# The Histidine Strand of GrpE: Fitting an Antibody to a Mixed Surface

Two neighboring histidines on a strand give this site its character: their rings can stack against aromatic side chains and also form hydrogen bonds. Nonpolar residues lie close by, and charged ones are scattered around them. The target is the nucleotide exchange factor GrpE from Phytoplasma, a partner of the Hsp70 chaperone DnaK. The binder is an antibody Fv, with a heavy chain (HC) and a light chain (LC), each numbered sequentially from its first residue.

Target sequence: MNKLKLQLEQQKKEFDEQILKNQAELINFKKRSKQQNIQDVKYASMNFIGDLLMPLEQLEKVLEYSTDNELLKKYLSGFRMIQQQIQNVLQTEGVEEIKALDKIFDPALHHAIETISDRKKPNKTNLKVLQKGYLYKEKILRPAMVQVNEWSDENGKN

Starting antibody: VH: QVQLQQSGPEDVKPGASVKISCKASGYSITSGFYFWNWVKQSPGKGLEWLAHIFSSEITNYNPSLKSRATLTVDKSSSTVYLELRSLTSEDSSVYYCARTDVRGGSFGMDYWGQGTTVTVSS VL: DIVMTQTPSSLPVSLGDQASISCRSSQSLSKSIVQSYLEWYLQKPGQSPKLLIYKVSNRASGVPDRFSGSGSGTDFTLKISRVEAEDLGIYYCFQYYGGRSTFGAGTKLELK

A model of the two together, with the target as the first chain:
Amino acid sequence: MNKLKLQLEQQKKEFDEQILKNQAELINFKKRSKQQNIQDVKYASMNFIGDLLMPLEQLEKVLEYSTDNELLKKYLSGFRMIQQQIQNVLQTEGVEEIKALDKIFDPALHHAIETISDRKKPNKTNLKVLQKGYLYKEKILRPAMVQVNEWSDENGKN
Amino acid sequence: QVQLQQSGPEDVKPGASVKISCKASGYSITSGFYFWNWVKQSPGKGLEWLAHIFSSEITNYNPSLKSRATLTVDKSSSTVYLELRSLTSEDSSVYYCARTDVRGGSFGMDYWGQGTTVTVSS
Amino acid sequence: DIVMTQTPSSLPVSLGDQASISCRSSQSLSKSIVQSYLEWYLQKPGQSPKLLIYKVSNRASGVPDRFSGSGSGTDFTLKISRVEAEDLGIYYCFQYYGGRSTFGAGTKLELK
């Protein structure tokens, strides 16, 4: 009789512990799910913005054309104003260029696709931006593709 | 769906040139997220990286090509080209195109074309 | 230029074995401020290569967790905890450093 009571009390304790564990797991799942949804909505435009980068880069290249023709200068100036309006829309959405030129190489933001060794220039510094990088809000849309100046001191004094 | 479709096999003589195409399909492929690589594989041998090209048309070449190669991109058709000139029997190989995805700072040649066999014989 | 040396050139295994493939660079990839861009590829017979590992230790999408990469400096390792028949083929290490990208010579994973 007392042995059966103790067994039932132990089973009830184990059952109650499992209920609490399951409730905690459900609460944690709900929190994770809500946080994931917030992130999904926040970054919903990420792929669309990435798809726009090539056309916008091509437009920028065309609009950098230099000429002495006054009529062509006027037309290019008008299109540059439109390009600036597009850039402003992107900035308002949270797109920022990674300013990498003449900066110390940062592997979190930059990707080295060329290296040179010029001791007359700063070590571990980006000398060229070969392809622009961008942030979208708090995420890297893509890193800046850079040429890095990297040289070593034979004595280790860099 | 992302696919890289390469041009068909080439049988050529020494000294000739060949131009291999690699067409990207799928709306998710934009040059803003990718750059394009060419990789050579000789019969029964390993892989050799040859070159890459970016949407900005900046290129880098393996010195082993000795300036015999030119990469170009046709953005309107989403096609990358490898031209190899002054071919020798050592150029007989399978040539792969592959894209590198740079989104979010991830890297790696994540999609590969089916390969193009080039045979150089006298 | 960086030379990538793979060992062994051939690795006979039985299914279920653990396999380990080594890749050594002629130049340390971790002493530079430029991140090591070491990758691993598998090429199965009659197929194009497939990305397994990028940035030393990150598995590509769809790659089973039995594949793991590790290493730093000049020494890098790909491990397969339990070899399956679909894992047979030739494994290549690859480095992408400063626009001078090189493959290792390959390691053939084959049945005993």
């Amino acid at each position: 009789m007392n042995k059966l009571k103790l067994q039932l009390e132990q089973q009830k304790k184990e059952f109650d512990e499992q209920i609490l564990k399951n409730q905690a797991e459900l609460i944690n799942f709900k929190k994770r799910s809500k946080q994931q949804n917030i992130q999904d909505v926040k970054y919903a435009s990420m792929n669309f913005i990435g798809d726009l980068l090539m056309p916008l880069e091509q437009l920028e290249k065309v609009l950098e054309y230099s000429t002495d023709n006054e009529l062509l200068k006027k037309y290019l100036s008008g299109f540059r104003m439109i390009q600036q309006q597009i850039q402003n829309v992107l900035q308002t959405e949270g797109v920022e260029e990674i300013k990498a030129l003449d900066k110390i190489f940062d592997p979190a933001l930059h990707h080295a696709i060329e290296t040179i060794s010029d001791r007359k220039k700063p070590n571990k510094t980006n000398l060229k931006v070969l392809q622009k990088g961008y942030l979208y809000k708090e995420k890297i849309l893509r890193p800046a593709m850079v040429q890095v100046n990297e040289w070593s001191d034979e004595n280790g004094k860099n | 769906q992302v696919q890289l479709q390469q041009s068909g096999p080439e049988d050529v003589k020494p000294g000739a040139s060949v131009k291999i195409s690699c067409k990207a399909s799928g709306y998710s492929i934009t040059s803003g997220f990718y750059f394009w690589n060419w990789v050579k594989q000789s019969p029964g041998k390993g892989l050799e990286w040859l070159a890459h090209i970016f949407s900005s048309e900046i290129t880098n070449y393996n010195p082993s090509l000795k300036s015999r190669a030119t990469l170009t991109v046709d953005k309107s058709s989403s096609t990358v080209y490898l031209e190899l000139r002054s071919l020798t029997s050592e150029d007989s190989s399978v040539y792969y195109c592959a894209r590198t995805d740079v989104r979010g700072g991830s890297f790696g040649m994540d999609y590969w074309g089916q390969g193009t066999t080039v045979t150089v014989s006298s | 230029d960086i030379v990538m040396t793979q060992t062994p050139s051939s690795l006979p295994v039985s299914l279920g074995d653990q396999a380990s493939i080594s890749c050594r660079s002629s130049q340390s990839l971790s002493k530079s401020i430029v991140q090591s861009y070491l990758e691993w590829y598998l090429q199965k017979p009659g197929q194009s290569p497939k990305l397994l590992i990028y940035k030393v230790s990150n598995r590509a999408s769809g790659v089973p967790d039995r594949f793991s990469g590790s290493g730093s400096g000049t020494d890098f390792t790909l491990k397969i905890s339990r070899v399956e028949a679909e894992d047979l083929g030739i494994y290549y290490c690859f480095q992408y450093y400063g626009g001078r990208s090189t493959f290792g010579a390959g390691t053939k994973l084959e049945l005993k």

The histidines are target His110 and His111. In the starting model, HC Phe107, LC Tyr37 and LC Tyr96 all lay against His111, while HC Phe54 covered target Ile113 and Met145. Structures and outcomes alike were computed by a prediction model, and none has been confirmed by experiment. Each mutant was compared with the parent sequence, meaning the best design so far.

## The histidine strand and its neighbors

The first mutant carried two swaps, HC phenylalanine 35 to tyrosine and LC glycine 98 to valine. Phe35, in CDR-H1, had no steady target contact, and Gly98, in CDR-L3, only brushed the strand from Ala112 to Thr115. The mutant came out ahead in the prediction and became the parent sequence. Tyr35 now hydrogen-bonded to His111, and Val98 lay firmly along Ala112, Ile113, Glu114 and Thr115. Added polar and nonpolar contact probably helped, though the two swaps were not separated.

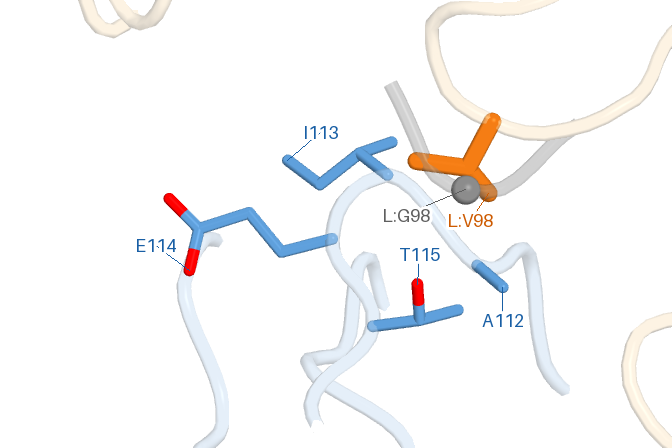
LC glycine 98 to valine, with the old side chain in gray, the new one in orange and target Ala112, Ile113, Glu114 and Thr115 in blue. In every panel, a dashed line is a polar contact in that particular model; the text goes by what most predictions agree on, which may be fewer bonds.

Next came HC glycine 104 to threonine, in CDR-H3. Gly104 had paired backbone to backbone with target Ile140 and Leu141. The prediction put this mutant level with the parent sequence, which stayed in place. Thr104 lost that pairing, and LC Tyr37 and Tyr96 no longer packed against His111. Elsewhere, HC Ser56 gained a hydrogen bond to Gln131 and HC Val102 reached Arg142, which may have balanced the losses.

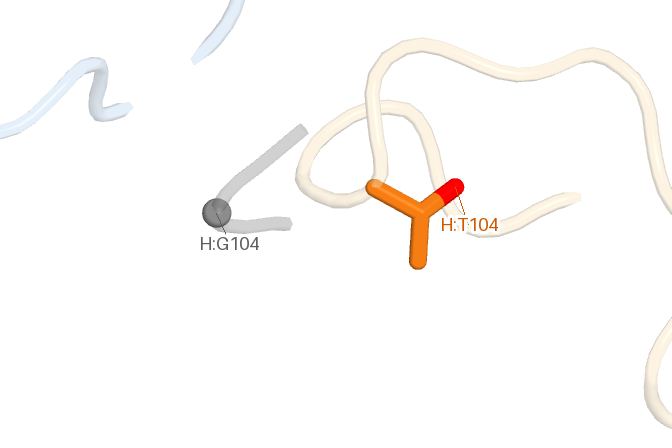
HC glycine 104 to threonine, with the old binder laid onto the new pose and no target residue close enough to be drawn.

HC tyrosine 35 to glutamine then tested the residue that hydrogen-bonded to His111. This mutant came out behind, so tyrosine was kept. Gln35 still hydrogen-bonded to His111, but LC Tyr37 lost its packing there and LC Tyr96 its bond to the backbone of Ala112. A likely reason is that a polar amide suits this partly nonpolar spot less well than an aromatic ring.

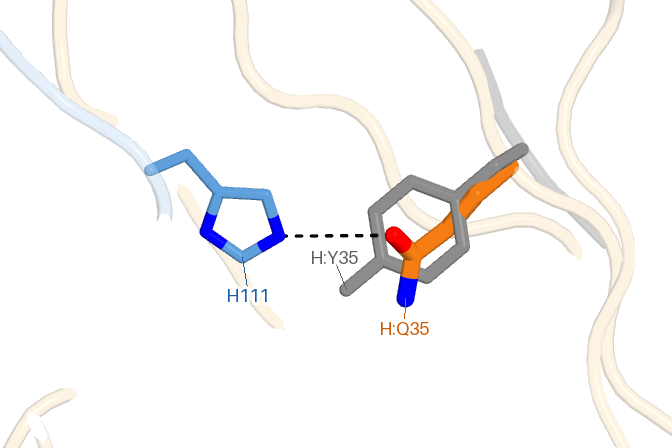
HC tyrosine 35 to glutamine beside target His111.

## From the Glu150 edge to the heavy-chain loops

LC tyrosine 97 to arginine altered CDR-L3 at the edge of the site, where Tyr97 made only slight contact with target Glu150. The mutant finished level, and the parent sequence was unchanged. Opposite charges might have been expected to pair, yet Arg97 settled into no steady contact. Since neither side chain was well engaged, the small effect is perhaps unsurprising.

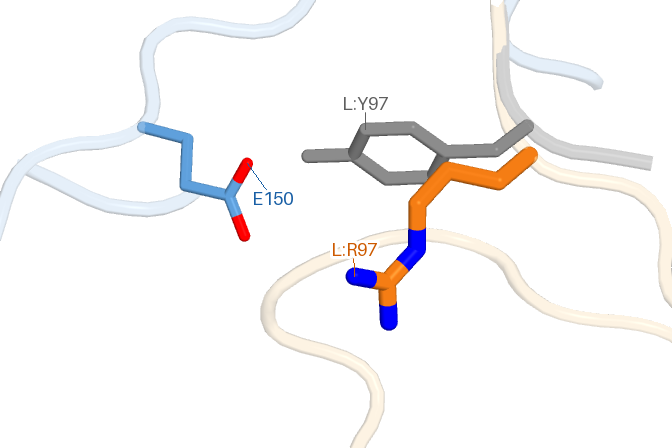
LC tyrosine 97 to arginine near target Glu150.

A triple mutant combined HC glycine 32 to threonine, HC phenylalanine 54 to leucine and LC valine 34 to isoleucine. The backbone of Gly32 had bonded to Gln131 and Arg142, Phe54 had covered Ile113, and Val34 had touched Ala112, Thr115 and Val148. In the prediction it was no better and no worse, so none of the swaps was carried forward. Thr32 kept contact with both of its partners and Leu54 still covered Ile113, but Ile34 lost its steady contacts. Gains and losses may have canceled.

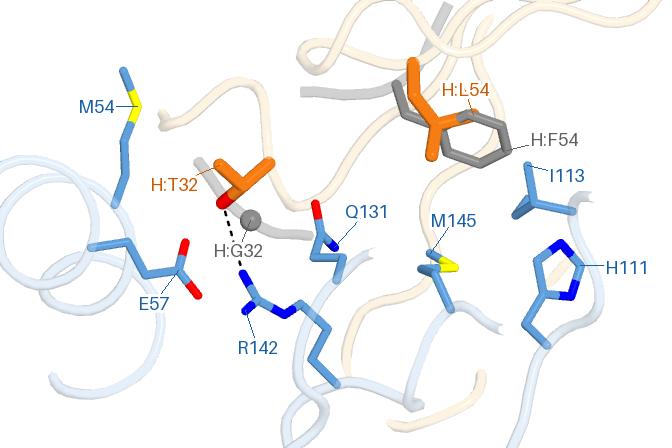
HC glycine 32 to threonine and HC phenylalanine 54 to leucine, with target Met54, Glu57, His111, Ile113, Gln131, Arg142 and Met145.

Two heavy-chain swaps followed: isoleucine 58 to proline, in CDR-H2, and phenylalanine 107 to tryptophan, in CDR-H3. Ile58 had packed against Ile113 and Leu130, and Phe107 against His111. The pair fell behind the parent sequence, which was retained. Trp107 held His111 and added Pro143, but Pro58 kept only Ile113. Losing nonpolar contact with Leu130 may have contributed, although the pair cannot be untangled.

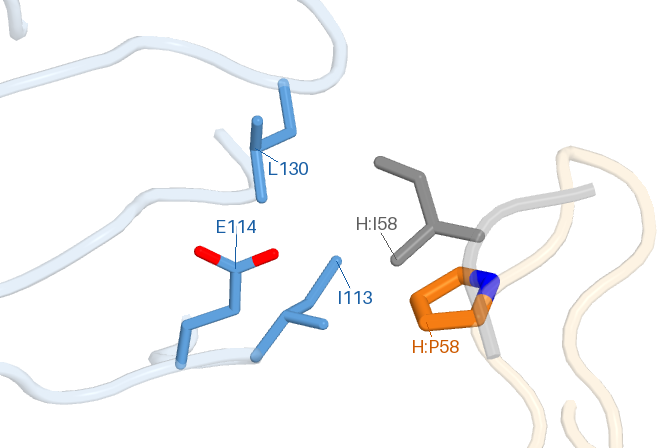
HC isoleucine 58 to proline, with target Ile113, Glu114 and Leu130.

Another mutant joined HC tyrosine 35 to phenylalanine with LC isoleucine 33 to asparagine. Tyr35 had its hydrogen bond to His111, while Ile33, in CDR-L1, packed on Lys124, Val148 and Glu150 and bonded to Glu150 through its backbone. The result was a tie, and the parent sequence stood. Phe35 traded the hydrogen bond for packing on His111 and Ile113. Asn33 kept only a faint touch on Glu150, while neighboring LC Val34 took over a backbone bond there, which may have made up for the loss.

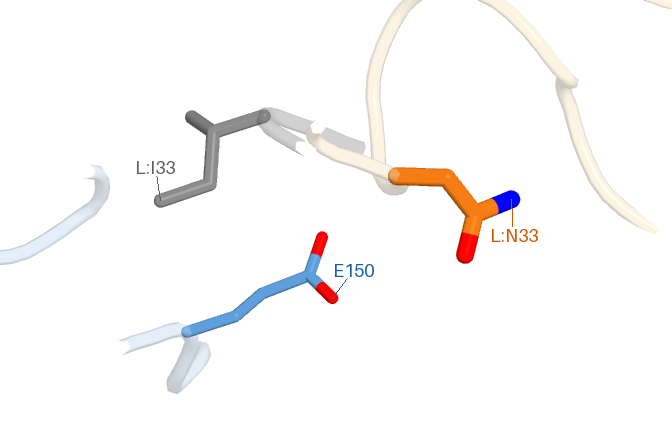
LC isoleucine 33 to asparagine beside target Glu150, with the old binder laid onto the new pose.

## The tip of CDR-H3 and the turn of CDR-H1

Three swaps arrived together: HC aspartate 101 to asparagine, HC valine 102 to isoleucine and LC tyrosine 97 to histidine. Asp101 had no steady target contact, Val102 packed on Pro143 and Met145, and Tyr97 grazed Glu150. This mutant came out ahead and became the new parent sequence, with all three swaps kept. The replacements touched much the same residues as before, but neighboring HC Arg103 gained a salt bridge with target Asp51. Removing the negative charge at 101 may have freed that arginine, though the prediction does not say which swap mattered.

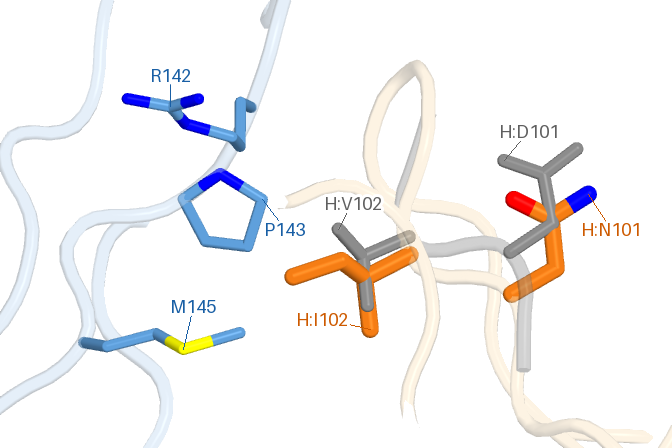
HC valine 102 to isoleucine and HC aspartate 101 to asparagine, with target Arg142, Pro143 and Met145.

HC glycine 32 to arginine was then paired with HC isoleucine 58 to valine. Gly32 bonded to Gln131 through its backbone, and Ile58 packed on Glu114 and Leu130. The double mutant came out behind and was dropped. Arg32 did form a salt bridge with Asp51, but the whole pose shifted: HC Phe33 lost Gly50 and Arg142, and Tyr35 lost its bond to His111. A bulky charged side chain in place of glycine probably disturbed its surroundings, though Val58 may also have played a part.

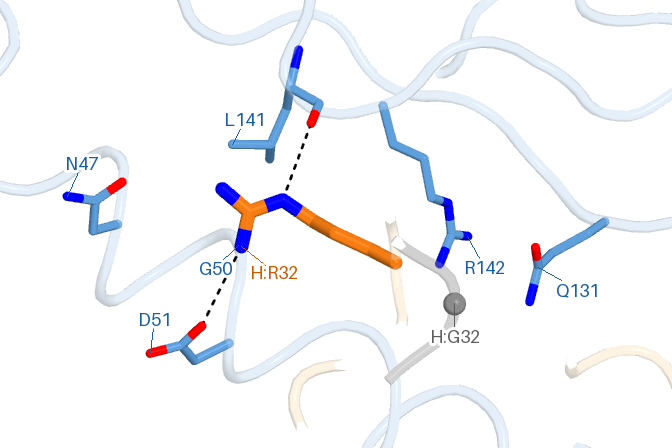
HC glycine 32 to arginine, with target Asn47, Gly50, Asp51, Gln131, Leu141 and Arg142.

## CDR-H2 and CDR-L1

HC isoleucine 58 to glutamate was combined with LC tyrosine 37 to aspartate. Ile58 packed on Glu114 and Leu130; the Tyr37 side chain bonded to the backbone of Pro107 and His110 and lay on His111. Surprisingly, the mutant held level, and the parent sequence remained. Glu58 sat near the like-charged Glu114, and Asp37 had no steady contact. New contacts from HC Tyr35 to Met145 and from LC Gln35 to Ala112 hardly seem enough to explain the tie.

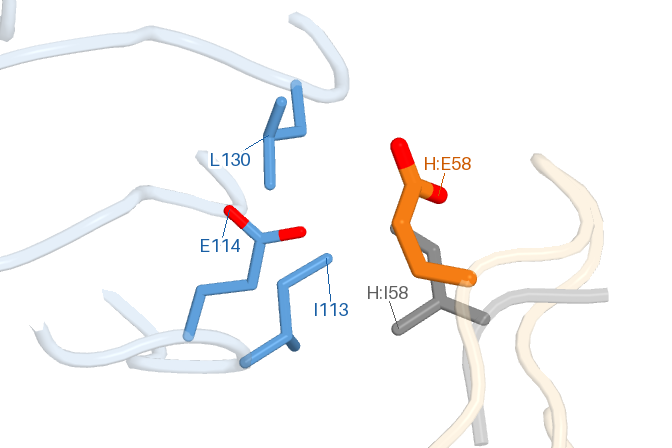
HC isoleucine 58 to glutamate, with target Ile113, Glu114 and Leu130.

LC isoleucine 33 to asparagine returned, this time alone. In this parent sequence Ile33 barely reached Glu150. Again there was no real difference, and isoleucine stayed. Asn33 touched Glu150 and Lys157 just as lightly, which fits a position where side-chain polarity counts for little.

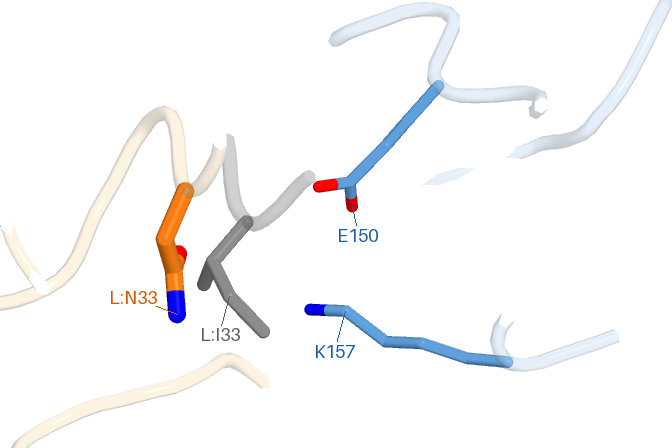
LC isoleucine 33 to asparagine, with target Glu150 and Lys157.

## CDR-H1, CDR-H3 and the strand again

The next heavy-chain mutant held threonine 30 to serine, serine 31 to threonine and glycine 104 to valine. Thr30 and Ser31 made slight contacts around Met54, with Ser31 also near Arg142, and Gly104 paired backbone to backbone with Leu141. It came out behind, leaving the parent sequence as it was. Val104 lost the strand pairing, the pose shifted, and Tyr35 let go of His111. Those losses probably weighed on the result, but no single swap can be blamed.

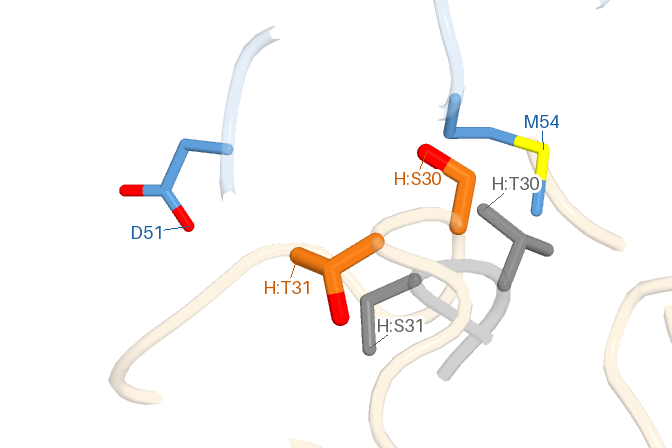
HC serine 31 to threonine and HC threonine 30 to serine, with target Asp51 and Met54.

HC tyrosine 35 to phenylalanine, HC isoleucine 102 to threonine and LC valine 98 to isoleucine were tried as a set. Tyr35 bonded to and packed on His111, Ile102 covered Pro143 and Met145, and Val98 ran along Ala112 to Thr115. The prediction placed this set behind, and none was adopted. Phe35 barely touched His111, and Ile98 kept only Ile113, while Thr102 held its partners. Reduced contact along the strand is a plausible cause.

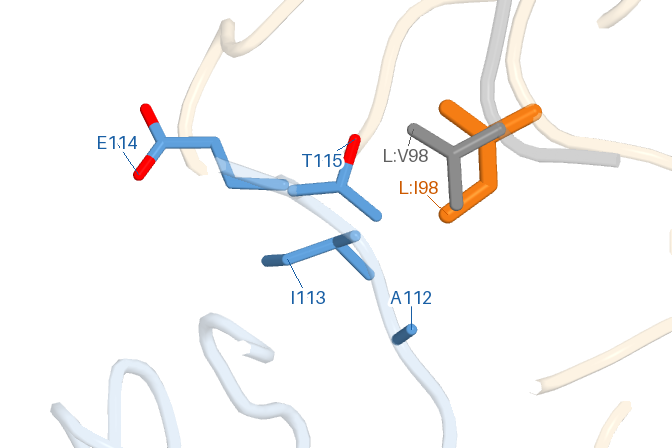
LC valine 98 to isoleucine, with target Ala112, Ile113, Glu114 and Thr115.

Another triple mutant had HC tyrosine 35 to isoleucine, HC phenylalanine 54 to leucine and LC lysine 31 to tyrosine. Tyr35 had the same His111 contacts, Phe54 packed on Ile113 and Met145, and Lys31 bonded to Lys124 through its backbone. It drew even with the parent sequence and was not carried forward. Ile35 turned to Met145, Leu54 kept both partners, and Tyr31 lost its contact. Nonpolar packing may have offset the missing hydrogen bonds.

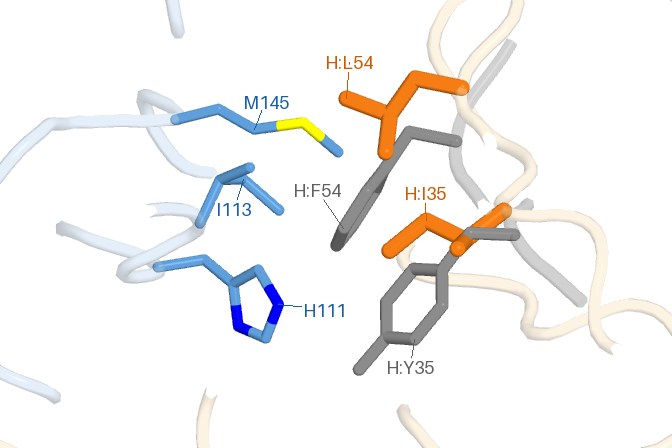
HC tyrosine 35 to isoleucine and HC phenylalanine 54 to leucine, with target His111, Ile113 and Met145.

## The bend of CDR-H2

HC serine 56 to glycine was a single swap at a residue with no steady target contact. The mutant came out ahead and replaced the parent sequence. Gly56 touched nothing either, but Tyr35 now also packed on Ile113 and Met145, and HC His52 reached Ile113. Glycine's small size and flexibility may have let the loop settle closer.

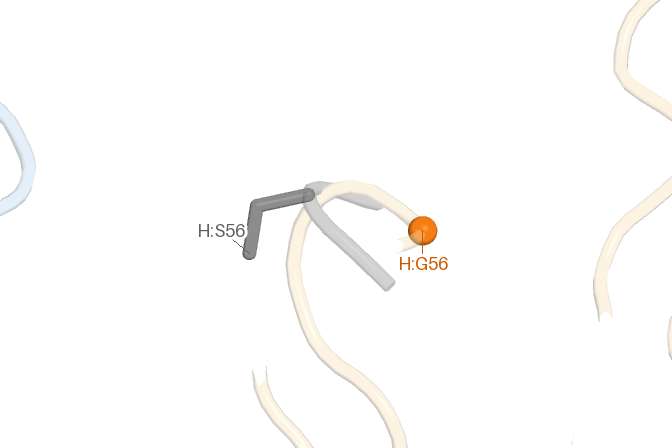
HC serine 56 to glycine, with no target residue close enough to be drawn.

The glycine 56 mutant was the best design overall, and by a large margin over the starting antibody in the prediction. It combined HC Tyr35, Gly56, Asn101 and Ile102 with LC His97 and Val98.

Final antibody: VH: QVQLQQSGPEDVKPGASVKISCKASGYSITSGFYYWNWVKQSPGKGLEWLAHIFSGEITNYNPSLKSRATLTVDKSSSTVYLELRSLTSEDSSVYYCARTNIRGGSFGMDYWGQGTTVTVSS VL: DIVMTQTPSSLPVSLGDQASISCRSSQSLSKSIVQSYLEWYLQKPGQSPKLLIYKVSNRASGVPDRFSGSGSGTDFTLKISRVEAEDLGIYYCFQYHVGRSTFGAGTKLELK

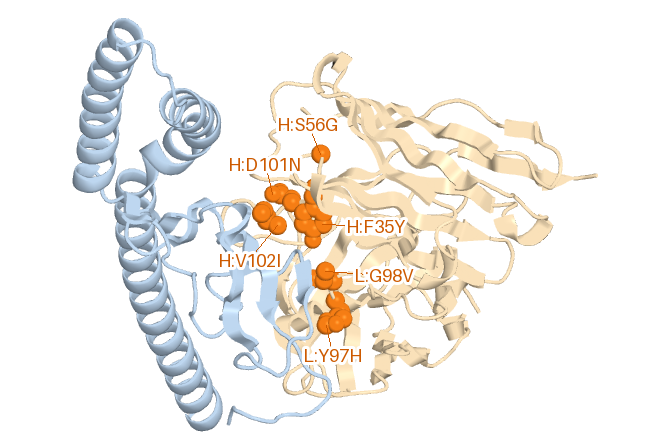
The whole final complex, with the target in pale blue, the binder in pale orange and the side chains that differ from the start as orange spheres.

## What this target wants from a binder

The predictions favor a mostly nonpolar, partly aromatic center over His111, Ile113 and Met145. HC 35 carries much of it. Tyrosine served best, phenylalanine and isoleucine held level in some combinations, and glutamine alone fell behind. At HC 54, phenylalanine or leucine seems to do. HC 102 favors a compact nonpolar side chain against Pro143 and Met145, and LC 98 favors valine along the strand, though their alternatives were tested only in combination.

Around the edge, an arginine at HC 103 can pair with Asp51. HC 32 is best left small, since arginine there came with a shifted pose, though not on its own. Glycine suits HC 56, a reminder that a residue without contacts can still matter. HC 104 is less clear: threonine was tolerated, while valine appeared only in a mutant that fell behind.

Isoleucine remains the sensible choice at HC 58, but the evidence is mixed, because proline and valine came in losing pairs and glutamate in a level one. LC 33 accepts isoleucine or asparagine, and LC 97 tolerates several polar side chains near Glu150. Above all, the predictions advise against giving up contact with the strand for one new charged pair at the edge.